The binder covers a surface of the antibiotic biosynthesis monooxygenase from Nitrososphaera that is made up of a helical stretch, the loop that follows it and adjoining β-strands. The binder is a 77-residue miniprotein that lays two helices across this site. All structures and binding effects described here come from computation, and none has been measured.

Target sequence: MALADQLVEKRALLEGMVFVAIADIELKKGKEEEFKKWFLQSNRVLARQDGFIARKLLKSPNGSQHRIMVIMESKEAFAKMHTTSEHAKLHTEALAFMARPPKISAYDSVS

Starting binder sequence: DELRRLLRRLERYLDRMLEELVRAVRRERRKGGSKEEAKRLARFYRAYFDNYRDFFEELIRDMEREDRERRRRRRRR

Folding the sequences together gives this model.
Amino acid sequence: MALADQLVEKRALLEGMVFVAIADIELKKGKEEEFKKWFLQSNRVLARQDGFIARKLLKSPNGSQHRIMVIMESKEAFAKMHTTSEHAKLHTEALAFMARPPKISAYDSVS
Amino acid sequence: DELRRLLRRLERYLDRMLEELVRAVRRERRKGGSKEEAKRLARFYRAYFDNYRDFFEELIRDMEREDRERRRRRRRR
């Protein structure tokens, strides 16, 4: 892909309206490295979904708090992703790593 | 209509998710897990399902509201 095409693609992403879902999670003790490995693999599966932009595992720089951030082109794309068997399987697998039920919130971009 | 079909599919997904969580608890019990461990896991999955269902019900209401507003703008013009 030519550099100019990459810059245009990056600019379009930044200028488009997006839907962001954030899950506050707490991992079981000793499971962080295994979860990171699983998470990277799960991203490869989910990246094929229509309207998928990005999915990141975040950690507080000075703490142990983790968050999962999912960025989709729309809330409709987010909802459609959840209707797939691939997502359902991954969702169930992720819960095995959790010390407590994740809390989920969502945001429409305003700019 | 496309939105109505999506909402029906999402409802079925939530039903299947609950079934999968029940199956996960039963699998733990069959692996020799104690009854108390199975009960703890069931409470965890039930709480998670309730939170997730509430999240999606709100998301569905938002999508329905936005669809109604789009239809009103077209008709009002």
């Amino acid at each position: 892909m030519a550099l100019a095409d990459q810059l245009v693609e990056k600019r379009a992403l930044l200028e488009g309206m997006v839907f962001v879902a954030i899950a506050d999670i707490e991992l079981k003790k000793g499971k962080e490295e295994e979860f990171k490995k699983w998470f990277l693999q799960s991203n490869r599966v989910l990246a094929r979904q229509d309207g998928f932009i990005a999915r990141k595992l975040l950690k507080s720089p000075n703490g142990s708090q983790h968050r999962i951030m999912v960025i989709m082109e729309s809330k409709e794309a987010f909802a459609k992703m959840h209707t797939t068997s691939e997502h359902a399987k991954l969702h169930t697998e992720a819960l095995a790593f959790m010390a407590r039920p994740p809390k989920i919130s969502a945001y429409d971009s305003v700019s | 209509d496309e939105l109505r079909r999506l909402l029906r599919r999402l409802e079925r997904y939530l039903d299947r998710m609950l079934e999968e969580l029940v199956r996960a608890v039963r699998r733990e019990r069959r692996k020799g897990g104690s009854k108390e461990e199975a009960k703890r896991l069931a409470r965890f999955y039930r709480a998670y399902f309730d939170n997730y269902r509430d999240f999606f019900e709100e998301l569905i209401r938002d999508m329905e509201r936005e669809d109604r507003e789009r239809r009103r703008r077209r008709r009002r013009r």

Binder helix 1 lies along the helical stretch of the target, while helix 2 runs from target Met98 and Pro101, past Phe78 and Ile104, to Lys75. Substitutions always refer to the binder. Each round is compared with the parent, the best design up to that point.

## Round 1

The substitution p.Tyr13Lys replaces a helix 1 tyrosine that rests against target His82, Thr83 and Ala88 and hydrogen-bonds to His91. It is predicted to improve binding and is carried forward. Lys13 hydrogen-bonds to the backbone of target Thr83 and Thr84, and binder Met17 and Leu21 now reach the target, the former at Ala88 and His91 and the latter at Thr92. The gain may owe more to this closer seating of helix 1 than to the lysine's own bonds.

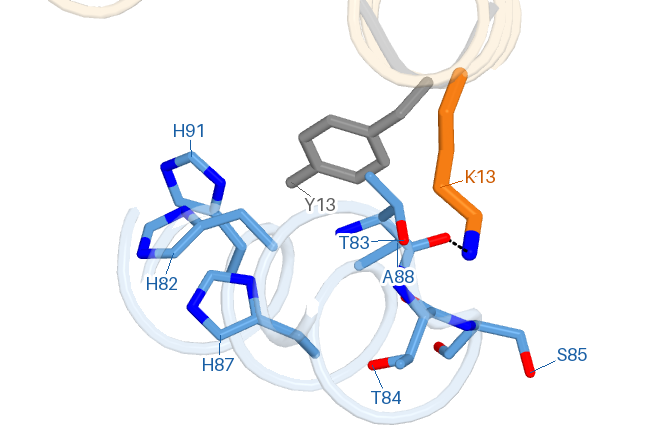
Close-up of p.Tyr13Lys near target His82, Thr83, Thr84, Ala88 and His91, with the old side chain in gray, the new one in orange and target residues in blue. The close-ups each come from a single predicted structure, whose polar contacts are dashed; the text follows the consensus of the predictions, so the two can differ.

## Round 2

Met63, in helix 2, lies against target Lys75 and Glu76. The substitution p.Met63Glu is predicted to impair binding severely, and no reliable bound arrangement emerges. Although glutamate could pair with Lys75, it probably loses nonpolar contact and is repelled by Glu76.

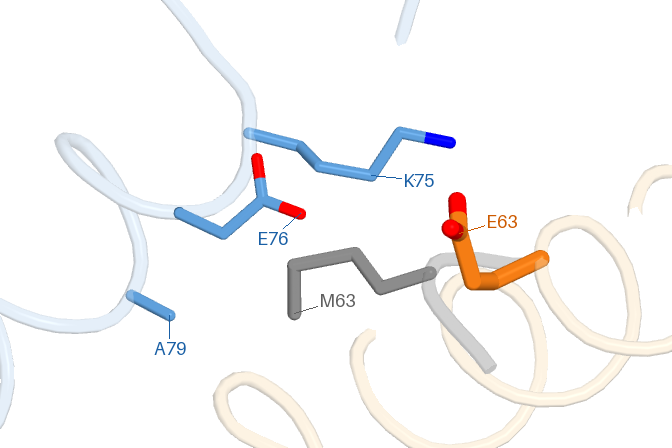
The p.Met63Glu site beside target Lys75, Glu76 and Ala79.

## Round 3

The substitution p.Phe55Tyr adds a hydroxyl to a helix 2 ring that sits against target Phe78, Ile104, Ser105 and Ala106. A large impairment of binding is predicted, with the binder's position left uncertain. This largely nonpolar patch may offer the hydroxyl neither room nor a hydrogen-bond partner.

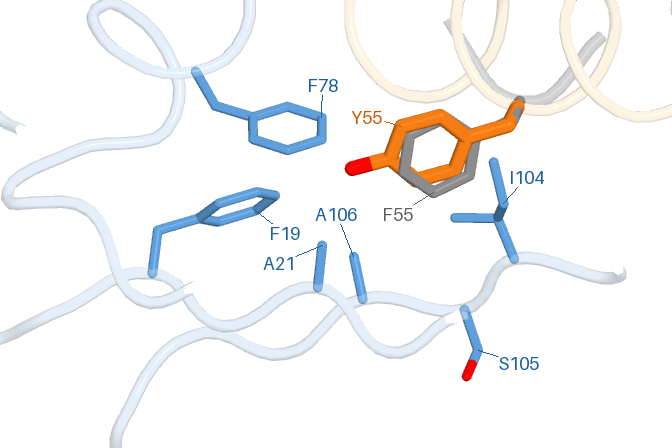
Close-up of p.Phe55Tyr with target Phe19, Phe78, Ile104, Ser105 and Ala106.

## Round 4

With p.Phe55Gln, the same ring between target Phe78 and the Ile104–Ala106 strand gives way to a flexible amide. This too is predicted to impair binding greatly, and the complex cannot be modelled with confidence. Both replacements put a polar group into the patch, which suggests that it needs a fully hydrophobic side chain.

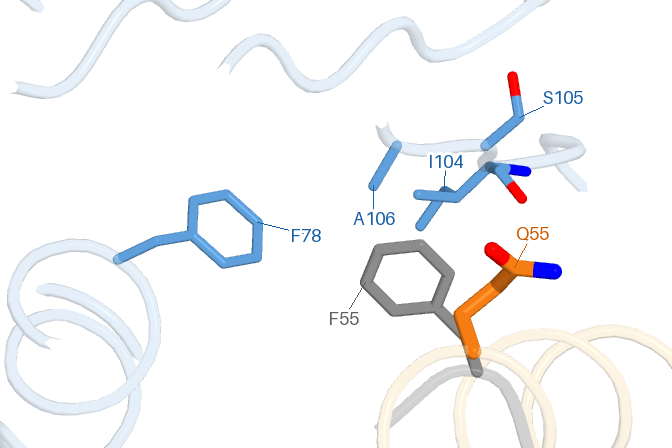
The p.Phe55Gln site with target Phe78, Ile104, Ser105 and Ala106.

## Round 5

Leu10 touches target His82 and Thr83 from within helix 1. For p.Leu10Pro, the prediction is sharply impaired binding and no dependable placement. Proline lacks the backbone amide hydrogen that a helix needs, so it probably distorts the segment facing the target.

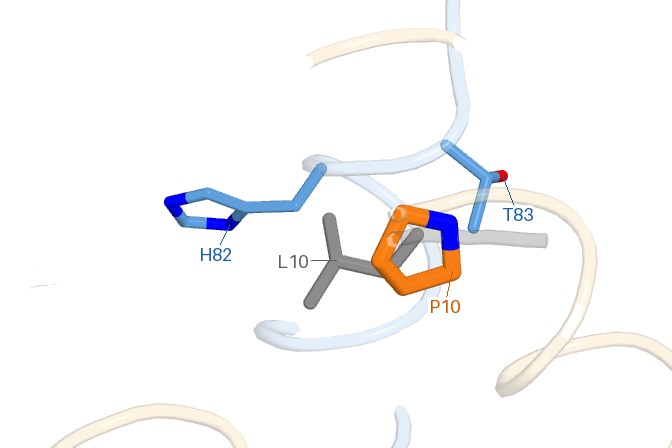
Close-up of p.Leu10Pro opposite target His82 and Thr83.

## Round 6

The substitution p.Glu2Arg reverses a charge at the start of helix 1, where the glutamate has no consistent contact with the target. Binding is predicted to improve, and this design becomes the parent. Arg2 forms a salt bridge with target Glu76, so the likely benefit is an added attraction at the edge of the interface.

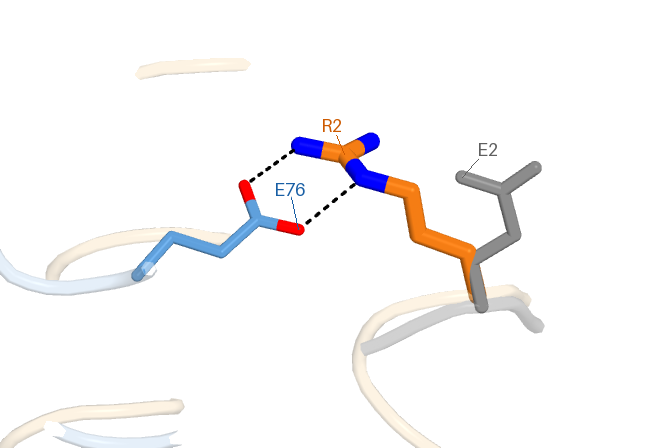
The p.Glu2Arg site and target Glu76.

## Round 7

The substitution p.Phe55Tyr returns, now in the parent carrying Arg2, where Phe55 still meets target Phe78 and Ile104–Ala106. Once more it is predicted to impair binding heavily and yields no trustworthy complex. The distant salt bridge apparently cannot offset the cost of the hydroxyl.

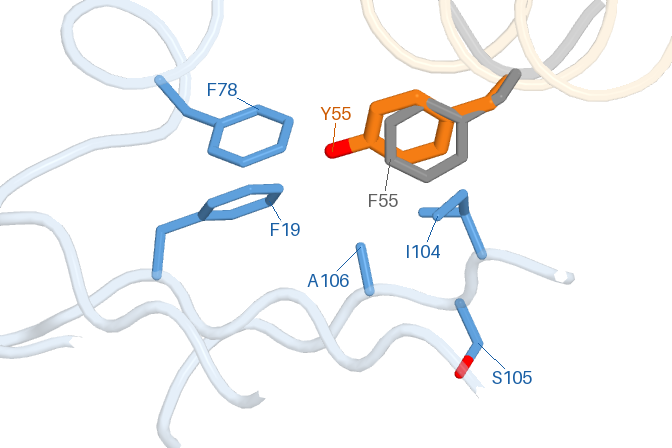
Close-up of p.Phe55Tyr in the Arg2 parent, with target Phe19, Phe78, Ile104, Ser105 and Ala106.

## Round 8

Helix 1 receives p.Leu10Ile, p.Lys13Tyr and p.Leu21Asp together. In the parent, Leu10 contacts target Ala79, His82 and Thr83; Lys13 contacts Thr83, Thr84 and Ala88; and Leu21 contacts Thr92. Predicted binding is essentially unchanged, so the parent is kept.

Ile10 retains target Ala79 and His82, while Asp21 only grazes Thr92 and Leu95. Tyr13 keeps the lysine's neighbours and hydrogen-bonds to the Thr83 backbone, unlike the starting tyrosine, which bonded to His91. Individual effects may cancel, but tyrosine is evidently tolerated in this setting, so round 1 cannot be explained simply by a ring being too large.

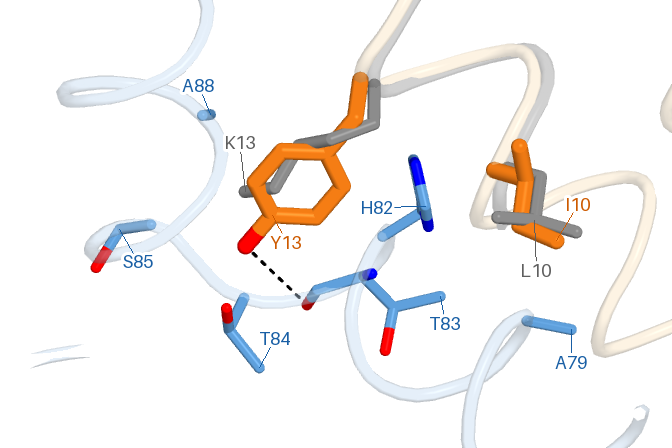
Close-up of p.Lys13Tyr and p.Leu10Ile with target Ala79, His82, Thr83, Thr84 and Ala88.

## Round 9

Phe56, in helix 2, lies against target Phe78, Ala79 and His82. The substitution p.Phe56Leu is predicted to leave binding about the same and is not adopted. Leu56 reaches only His82, and binder Leu6 loses target Ala79, but binder Leu59 gains target Phe78. A smaller hydrophobic residue seems sufficient, perhaps because its neighbour compensates.

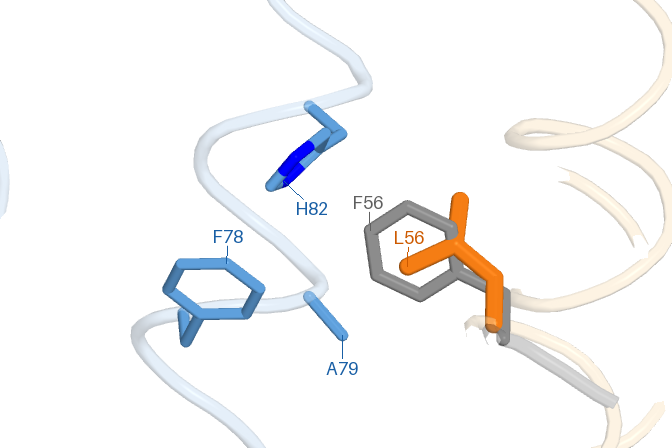
The p.Phe56Leu site with target Phe78, Ala79 and His82.

## Round 10

The substitution p.Tyr45Gln removes a helix 2 ring that leans on target Leu95. It is predicted to impair binding markedly. Gln45 makes no lasting contact with the target, which suggests that nonpolar cover of Leu95 matters, although the ring may also brace the binder's own fold.

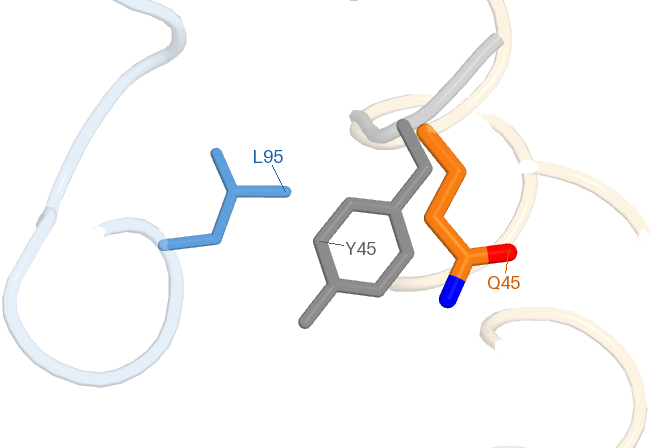
Close-up of p.Tyr45Gln beside target Leu95.

## Round 11

In p.Leu59Met, the residue replaced is a helix 2 leucine touching target Phe19 and Lys75. No appreciable change in binding is predicted, and the parent stands. Met59 keeps these partners and also reaches Phe78, so either hydrophobic side chain appears to fill the site adequately.

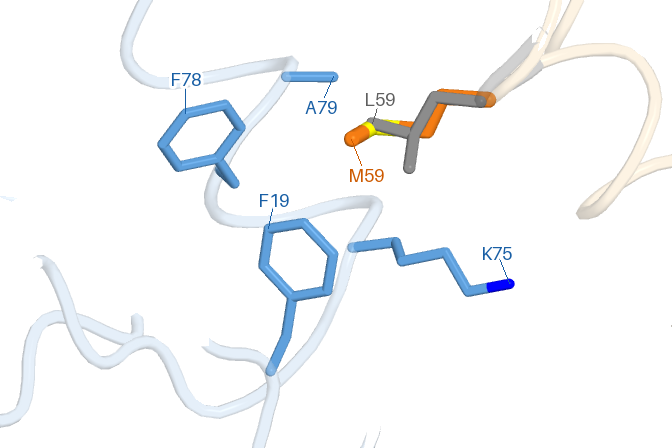
The p.Leu59Met site with target Phe19, Lys75 and Phe78.

## Round 12

The substitution p.Phe56Asp puts a short acid in place of the ring that contacts target Phe78, Ala79 and His82. Binding is predicted to be greatly impaired. Asp56 hydrogen-bonds to target His82, while binder Tyr52 loses its own bond to that histidine. Since leucine is tolerated here, the probable cause is a charge where hydrophobic bulk is needed.

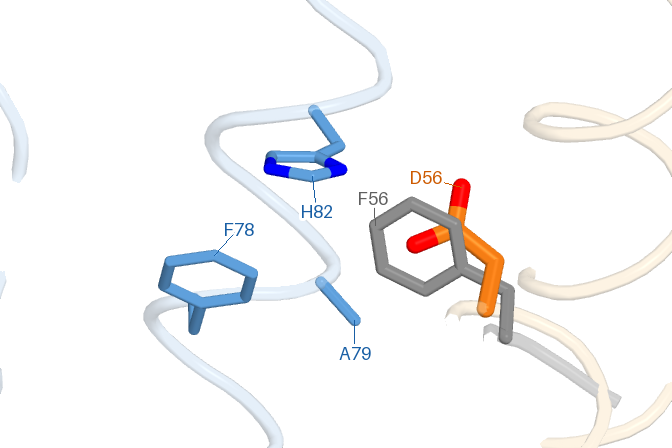
Close-up of p.Phe56Asp with target Phe78, Ala79 and His82.

## Round 13

This round combines p.Leu21Glu, p.Leu59Arg and p.Glu66Lys. Leu21 touches target Thr92, Leu59 touches Phe19 and Lys75, and Glu66 forms a salt bridge with Lys75 while lying near the like-charged Asp108. Together the substitutions are predicted to impair binding severely, leaving no credible docked structure. Their effects cannot be separated, but Arg59 and Lys66 would both bring positive charge toward target Lys75, at the expense of a hydrophobic contact and the salt bridge.

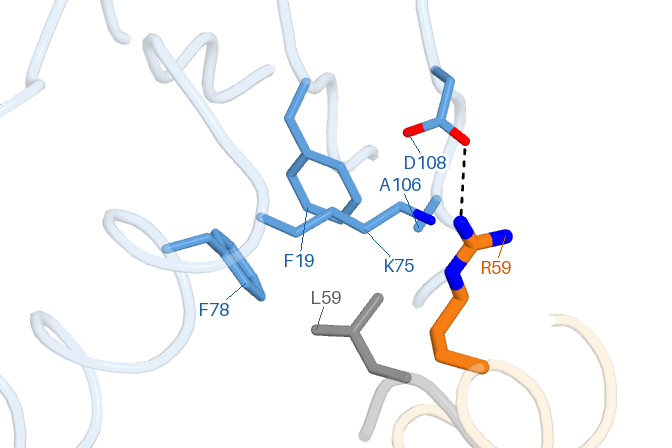
The p.Leu59Arg site with target Phe19, Lys75, Phe78, Ala106 and Asp108.

## Round 14

The substitutions p.Arg2Leu, p.Tyr45Ser and p.Phe49His replace the salt-bridge partner of target Glu76 and two helix 2 rings that contact target Leu95. The predicted result is a large impairment of binding. None of the new residues holds a contact with the target. Binder Phe44 gains target Leu95 and Ala99, and binder Tyr52 parts from His82. Rounds 6 and 10 suggest that the changes at positions 2 and 45 both contribute, while the effect of His49 is unresolved.

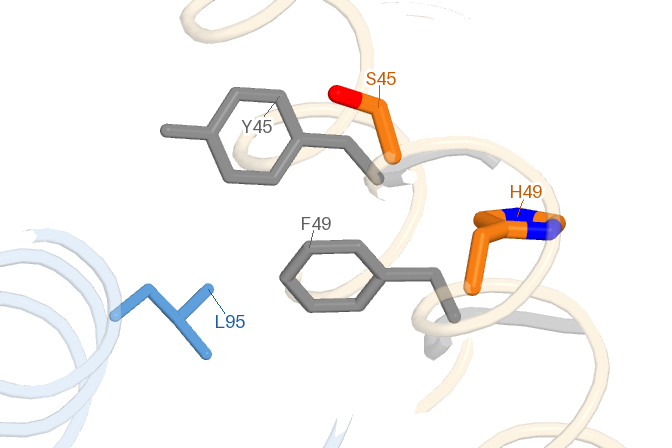
Close-up of p.Phe49His and p.Tyr45Ser around target Leu95.

## Round 15

Leu59, next to target Phe19 and Lys75, is changed alone in p.Leu59Asp. This is predicted to impair binding drastically, and the binder finds no well-defined position. Despite the nearby positive charge, the site probably calls for nonpolar contact with Phe19 and the hydrocarbon stem of Lys75, which leucine and methionine can supply.

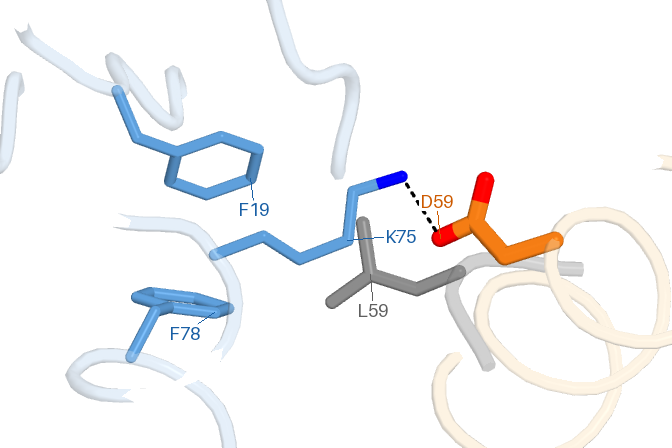
The p.Leu59Asp site with target Phe19, Lys75 and Phe78.

## Round 16

The substitutions are p.Leu10Ile, p.Tyr48His and p.Asn51Gln. Leu10 contacts target Ala79, His82 and Thr83. In helix 2, Tyr48 hydrogen-bonds to target His91 and touches Leu95, Pro101 and Pro102, whereas Asn51 has no regular partner on the target. The combination is predicted to improve binding and is carried forward in full.

Ile10 stays against target Ala79 and His82, and His48 keeps the His91 bond along with the Leu95 and Pro102 contacts. Gln51, a methylene longer than asparagine, hydrogen-bonds to the backbone of Pro102 and Ile104. Elsewhere, binder Lys13 gains a bond to target Ser85 and binder Phe44 reaches Leu95, while binder Tyr52 lets go of His82. The new backbone bonds are a plausible source of the gain, but no variant isolates any of these substitutions.

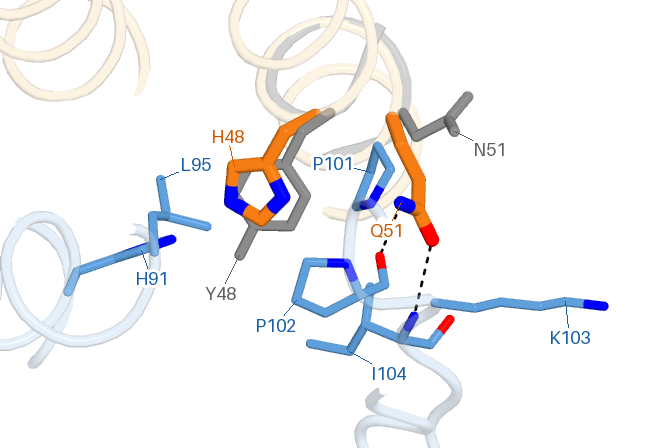
Close-up of p.Tyr48His and p.Asn51Gln with target His91, Leu95, Pro101, Pro102 and Ile104.

## Round 17

The substitution p.Lys13Ser shortens a residue that now hydrogen-bonds to target Ser85 and touches Ala88. It is predicted to have little effect on binding, and Lys13 is retained. Ser13 merely brushes target His82 and Ala88, and binder Phe44 loses target Leu95. The lysine's own contacts thus seem dispensable in this parent, and contacts alone do not fully explain round 1.

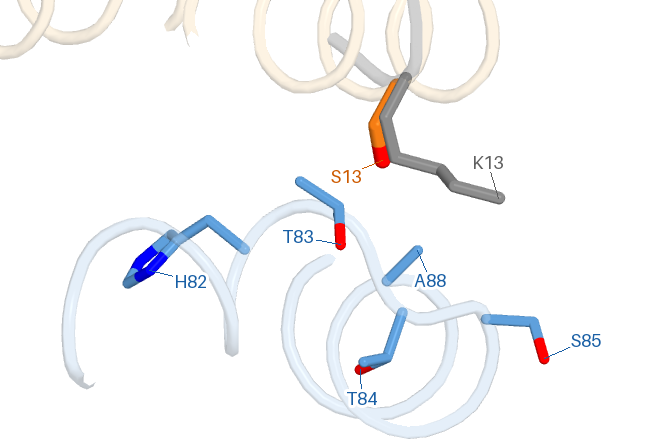
The p.Lys13Ser site with target His82, Ser85 and Ala88.

## Final design

The best design overall is that of round 16, which carries p.Glu2Arg, p.Leu10Ile, p.Tyr13Lys, p.Tyr48His and p.Asn51Gln. It is predicted to bind far better than the starting design, and its interface is modelled with confidence.

Final binder sequence: DRLRRLLRRIERKLDRMLEELVRAVRRERRKGGSKEEAKRLARFYRAHFDQYRDFFEELIRDMEREDRERRRRRRRR

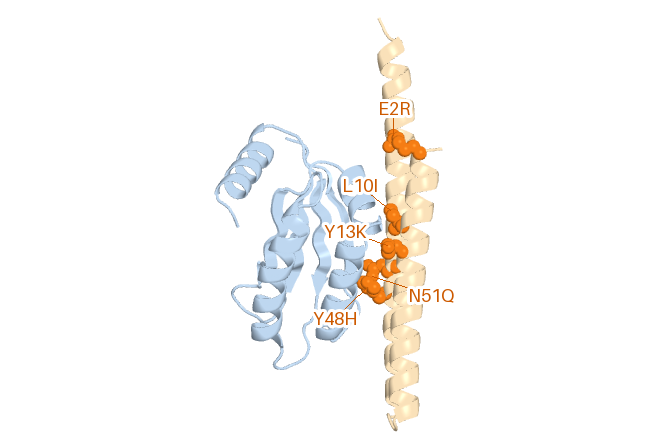
The whole final complex, with the target in pale blue, the binder in pale orange and the side chains that differ from the start as orange spheres.

## What the predictions favor

The predictions favor a hydrophobic face on binder helix 2. Position 55 is best kept as phenylalanine against target Phe78 and Ile104–Ala106. Position 56 accepts phenylalanine or leucine beside target His82, and position 59 accepts leucine or methionine beside Phe19 and Lys75. Methionine suits position 63, and tyrosine at 45 covers target Leu95 together with binder Phe44 and Phe49.

Around this face, the predictions favor polar groups that reach a partner, most clearly arginine at position 2 for target Glu76. Histidine at 48 for target His91 and glutamine at 51 for the Pro102 and Ile104 backbone are supported only as a set with Ile10. Glu66, paired with target Lys75, is retained but never varied alone. Position 13 is comparatively permissive, with lysine preferred to tyrosine in the starting design.

The changes to avoid are proline at position 10, a hydroxyl or amide at 55, a smaller polar residue at 45, and acids at 56, 59 or 63, even where a target lysine or histidine seems to offer a partner.